Interviewer: How does a small helical protein cover a greasy patch edged with charged side chains and exposed backbone? That is the problem posed by this site on zebrafish dynein axonemal assembly factor 19.

The target is: MENSDVINFSCLEKELHSALQADRKYQRENDAKFRALNQKVASYEEFRDIVLASHLKPLDRNDISGSPRKQPWNPVACRTNYVCASSEQVQPQLSEVQPRSASEFIRDWRRFAGCSFEKYSLLVSLGGEALQKIFSTEIGLGLLGEFLLILSQCLKSGDEDRVTGVLDGLSKTGRFSINLSLLSQAEQEACEELFNKLKVAAGECHPYKDNSNTSVVCEAGLTHMEDNKTDITTTLKELAGKYGTEK

The starting 70-residue minibinder is: SYRREARRLIKQIIATIEPLMKYIQRLIEEIESDNPDWHYIRRLIDLIEYIILILERLFEMLIEAIEAMQ

Designer: Its first helix runs past the target's N-terminal loop, while its second lies against target leucines. All structures and binding changes here are computed, with no measurement to confirm them.

Interviewer: Give me a call on binder substitutions T16Y and Y50W: keep, cut, or indifferent? Thr16 touches target Phe9, and Tyr50 sits among target Leu12, Glu138, Leu141 and Arg175.

Designer: Cut; predicted binding is far worse, and the binder has no reliable placement. Both side chains grow, so crowding is plausible, but either could be responsible.

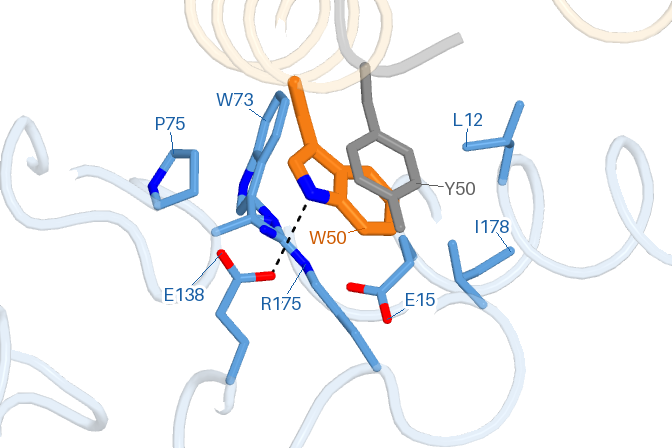
Y50W, with the old side chain gray, the new one orange, and target residues including Leu12, Glu138 and Arg175 blue. Only one of the repeated predictions is pictured each time, with dashes for its possible hydrogen bonds; the text goes by what most predictions agree on, which may be fewer bonds.

Interviewer: How would T16A with W38F change the interaction? Thr16 meets target Phe9, while Trp38 has no consistent partner.

Designer: It likely wouldn't change it. Ala16 still reaches target Phe9, suggesting that the threonine hydroxyl is dispensable.

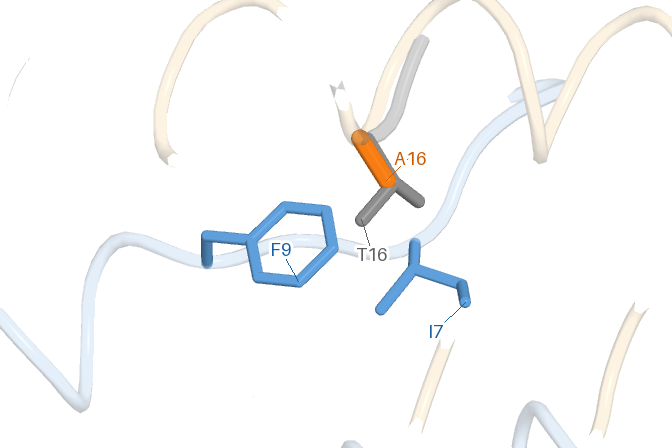
T16A beside target Ile7 and Phe9.

Interviewer: Say whether R26I with H39K hurts or helps. Arg26 forms a salt bridge with target Glu13, and His39 rests against target Asp23.

Designer: Neither, by prediction. Ile26 loses the bridge, while Lys39 keeps the contact. That bridge may contribute little, as is common for exposed charge pairs.

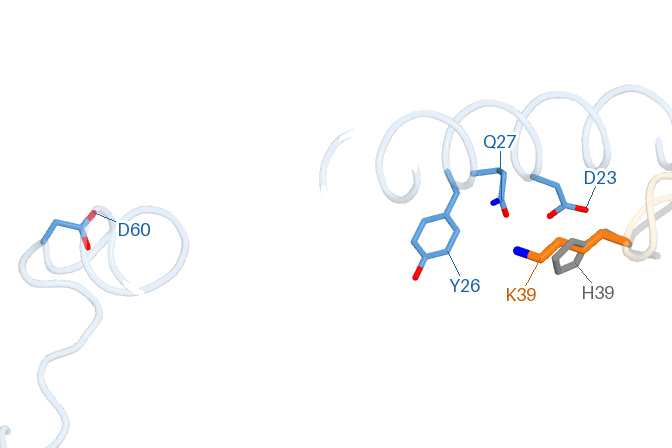
H39K near target Asp23 and Gln27.

Interviewer: Glu5 hydrogen-bonds to the backbone of target Gln185. Gln12 does likewise with target Asp5 and touches Ile7. Your call on E5R with Q12L?

Designer: Indifferent; modelled binding is flat. Arg5 also hydrogen-bonds to target Gln185, and binder Leu12 lies against target Val6 and Ile7, perhaps offsetting the lost hydrogen bond with nonpolar contact.

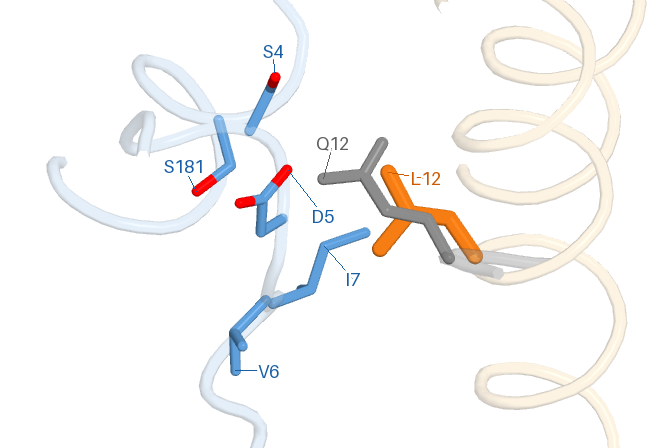
Q12L alongside target Asp5, Val6 and Ile7.

Interviewer: Arg8 pairs with target Asp5, and Met61 touches target Leu182 and Ser184. How would R8K with M61K change things?

Designer: They likely wouldn't, so the start remains the running best. Lys8 preserves the salt bridge, and Lys61 hydrogen-bonds to the backbone of target Leu182, possibly compensating for methionine's lost packing.

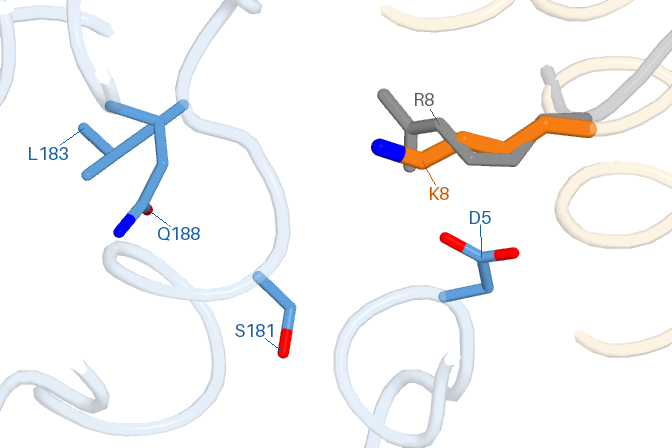
R8K with target Asp5 and Leu183.

Interviewer: Does R8K with P19Q hurt or help? Arg8 has that same bridge, and Pro19, within the first helix, leans on target Phe9.

Designer: Helps, in the prediction, and both enter the running best. Lys8 touches target Asp5 without the bridge and Gln19 meets target Phe9, so contacts don't explain the gain. Removing proline may steady the helix, though that substitution isn't tested alone.

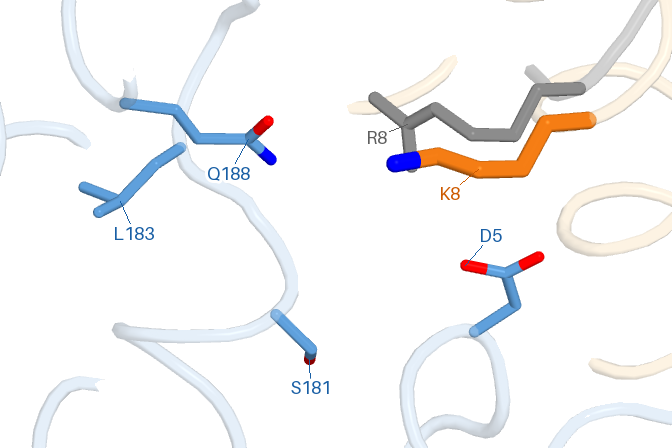
R8K near target Asp5, Ser181 and Gln188.

Interviewer: Keep, cut, or indifferent on Q12L with T16A? Gln12 contacts target Ile7 and the Asp5 backbone; Thr16 touches target Phe9.

Designer: Keep both; predicted binding improves slightly. Binder Leu12 spans target Asp5, Val6 and Ile7. Ala16 only grazes target Phe9, which binder Ile51 now reaches. The nonpolar surfaces may fit a little better, although each substitution appears in an earlier neutral pair.

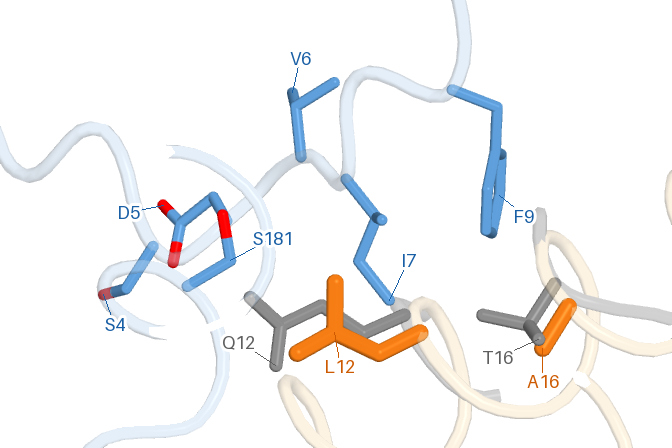
Q12L and T16A facing target Val6, Ile7 and Phe9.

Interviewer: How would E5Y with the reversal L12Q change the interaction? Glu5 skims target Ser184 and Gln185, and binder Leu12 covers target Asp5 through Ile7.

Designer: It likely wouldn't, so leucine stays. Tyr5 remains peripheral, and Gln12 regains its bond to the target Asp5 backbone. Polar and nonpolar contacts seem nearly interchangeable there.

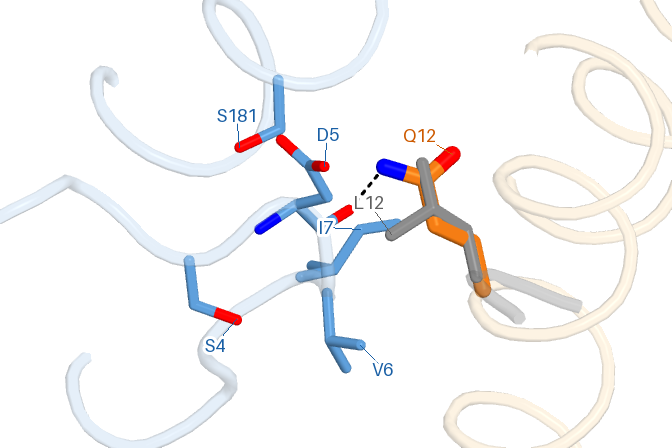
L12Q next to target Asp5, Val6 and Ile7.

Interviewer: Arg43 bridges to target Asp23 and touches Leu16 and Ala19. Ile54 nestles among target Leu141, Ile178 and Leu182. Say whether R43F with I54V hurts or helps.

Designer: Hurts, with a large predicted loss and no dependable bound arrangement. Phenylalanine cannot pair with aspartate, and valine may underfill the hydrophobic patch. This trial cannot separate those effects.

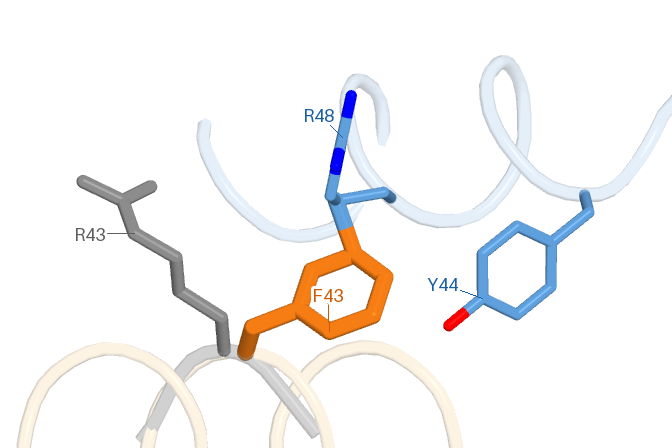
R43F, with the old binder overlaid on the new pose, near target Tyr44 and Arg48.

Interviewer: Give me a call on K8T with M61Y. Lys8 touches target Asp5, and Met61 touches target Ser184.

Designer: Indifferent; computed binding is flat. Thr8 retains its partner. Tyr61 lies along target Leu182 through Ser184 and hydrogen-bonds to their backbone, perhaps merely replacing bonds to water.

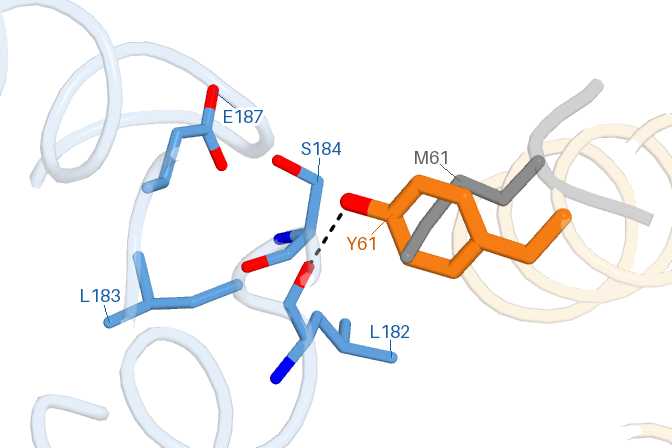
M61Y beside target Leu182, Leu183 and Ser184.

Interviewer: Binder Leu12 covers target Asp5 through Ile7, and Ala16 brushes target Phe9. What would L12M with A16S do to binding?

Designer: Little change is expected. Met12 still meets target Val6 and Ile7, and Ser16 grazes target Ile7 and Phe9. Similar sizes probably preserve the fit.

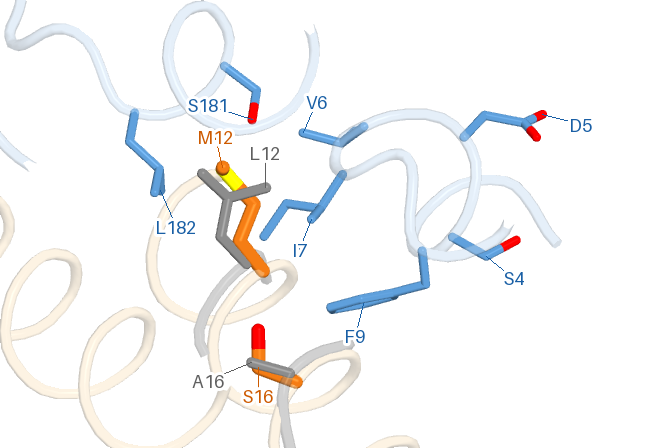
L12M and A16S with target Val6, Ile7 and Phe9.

Interviewer: Ala15 hardly reaches target Phe9, and Ala65 has no lasting target contact. Does A15Q with A65V hurt or help?

Designer: Helps, by prediction, giving a new running best. Gln15 hydrogen-bonds to the backbone of target Asp5 and Ile7, while Val65 stays off the interface. An amide suits exposed loop backbone, making glutamine the likelier contributor, though the pair isn't separated.

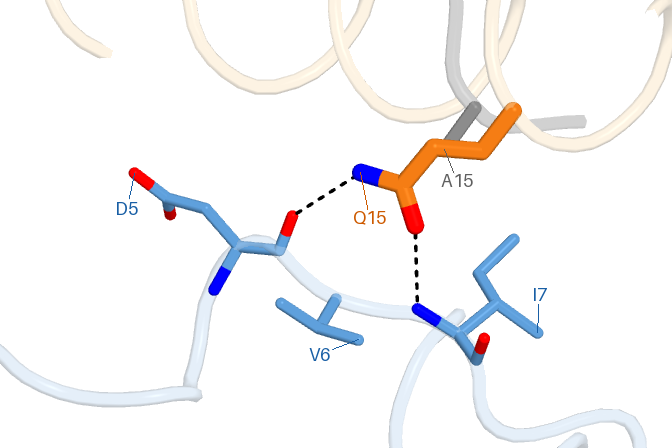
A15Q alongside target Asp5, Val6 and Ile7.

Interviewer: Neither Tyr2 nor Trp38 steadily touches the target. Keep, cut, or indifferent on Y2D with W38Y?

Designer: Indifferent; predicted binding holds level. Neither replacement engages the target, which probably explains it.

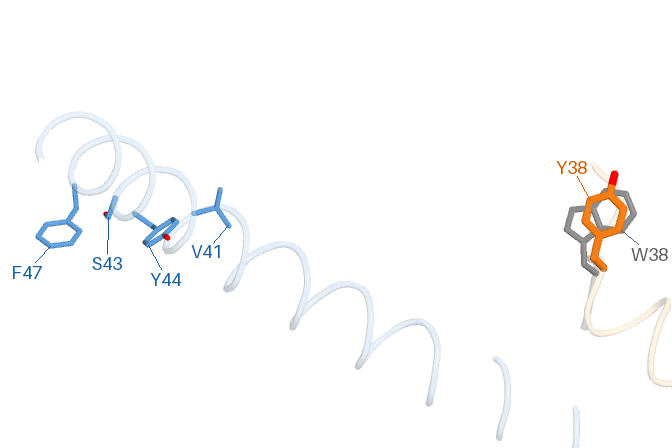
W38Y with target Val41, Tyr44 and Phe47.

Interviewer: How would I51F with M61F change the interaction? Ile51 contacts target Phe9, and Met61 contacts target Ser184.

Designer: It is predicted to weaken greatly, leaving no trustworthy pose. Since binder position 61 accepts lysine and tyrosine in other trials, I suspect the ring at 51 crowds the interface.

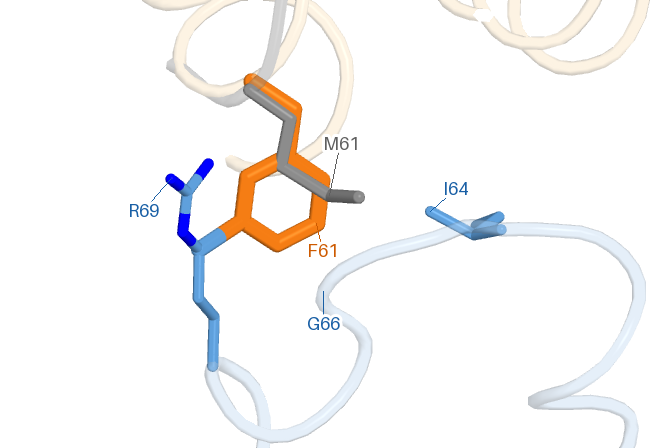
M61F, with the old binder overlaid on the new pose, near target Ile64, Gly66 and Arg69.

Interviewer: Say whether H39Y with R43I hurts or helps. His39 touches target Asp23; Arg43 bridges to it and meets target Leu16 and Ala19.

Designer: Neither, as modelled. Tyr39 contacts target Ala19, Leu20, Asp23 and Arg69, and Ile43 meets target Leu16 and Trp73. New packing may compensate for the missing bridge.

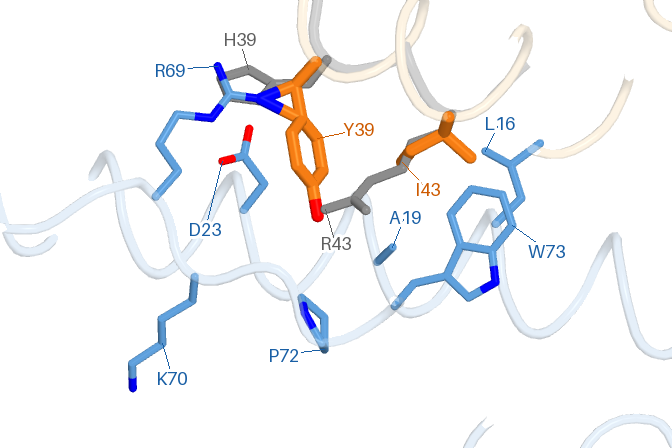
H39Y and R43I among target Leu16, Asp23, Arg69 and Trp73.

Interviewer: Which design is best overall?

Designer: The one carrying R8K, Q12L, A15Q, T16A, P19Q and A65V. Its predicted binding is far better than the start's, with a confidently modelled interface.

Its sequence is: SYRREARKLIKLIIQAIEQLMKYIQRLIEEIESDNPDWHYIRRLIDLIEYIILILERLFEMLIEVIEAMQ

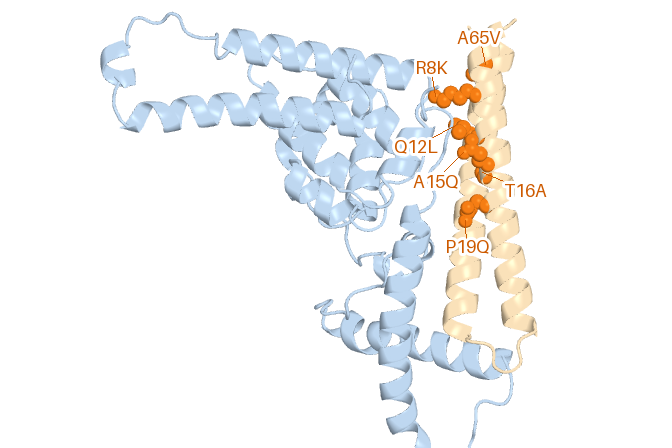
The final complex, with the target pale blue, the binder pale orange, and side chains that differ from the start as orange spheres.

Interviewer: What does this target want from a binder?

Designer: The predictions favor a hydrophobic second helix. Binder Tyr40, Leu47 and Tyr50 cover the target's Leu12, Leu16 and Leu20, Ile51 meets target Phe9, and Ile54 and Leu58 meet target Leu182. Binder Arg26 and Arg43 pair with flanking target acids, though both appear replaceable.

On the first helix, they favor glutamine at 15 for the target's loop backbone, a small residue at 16, glutamine over proline at 19 and, marginally, leucine at 12. Binder positions 5, 8 and 61 accept varied side chains. Avoid larger rings at 16, 50 and 51, and shortening Ile54 alongside phenylalanine at 43, remembering that each warning comes from paired substitutions.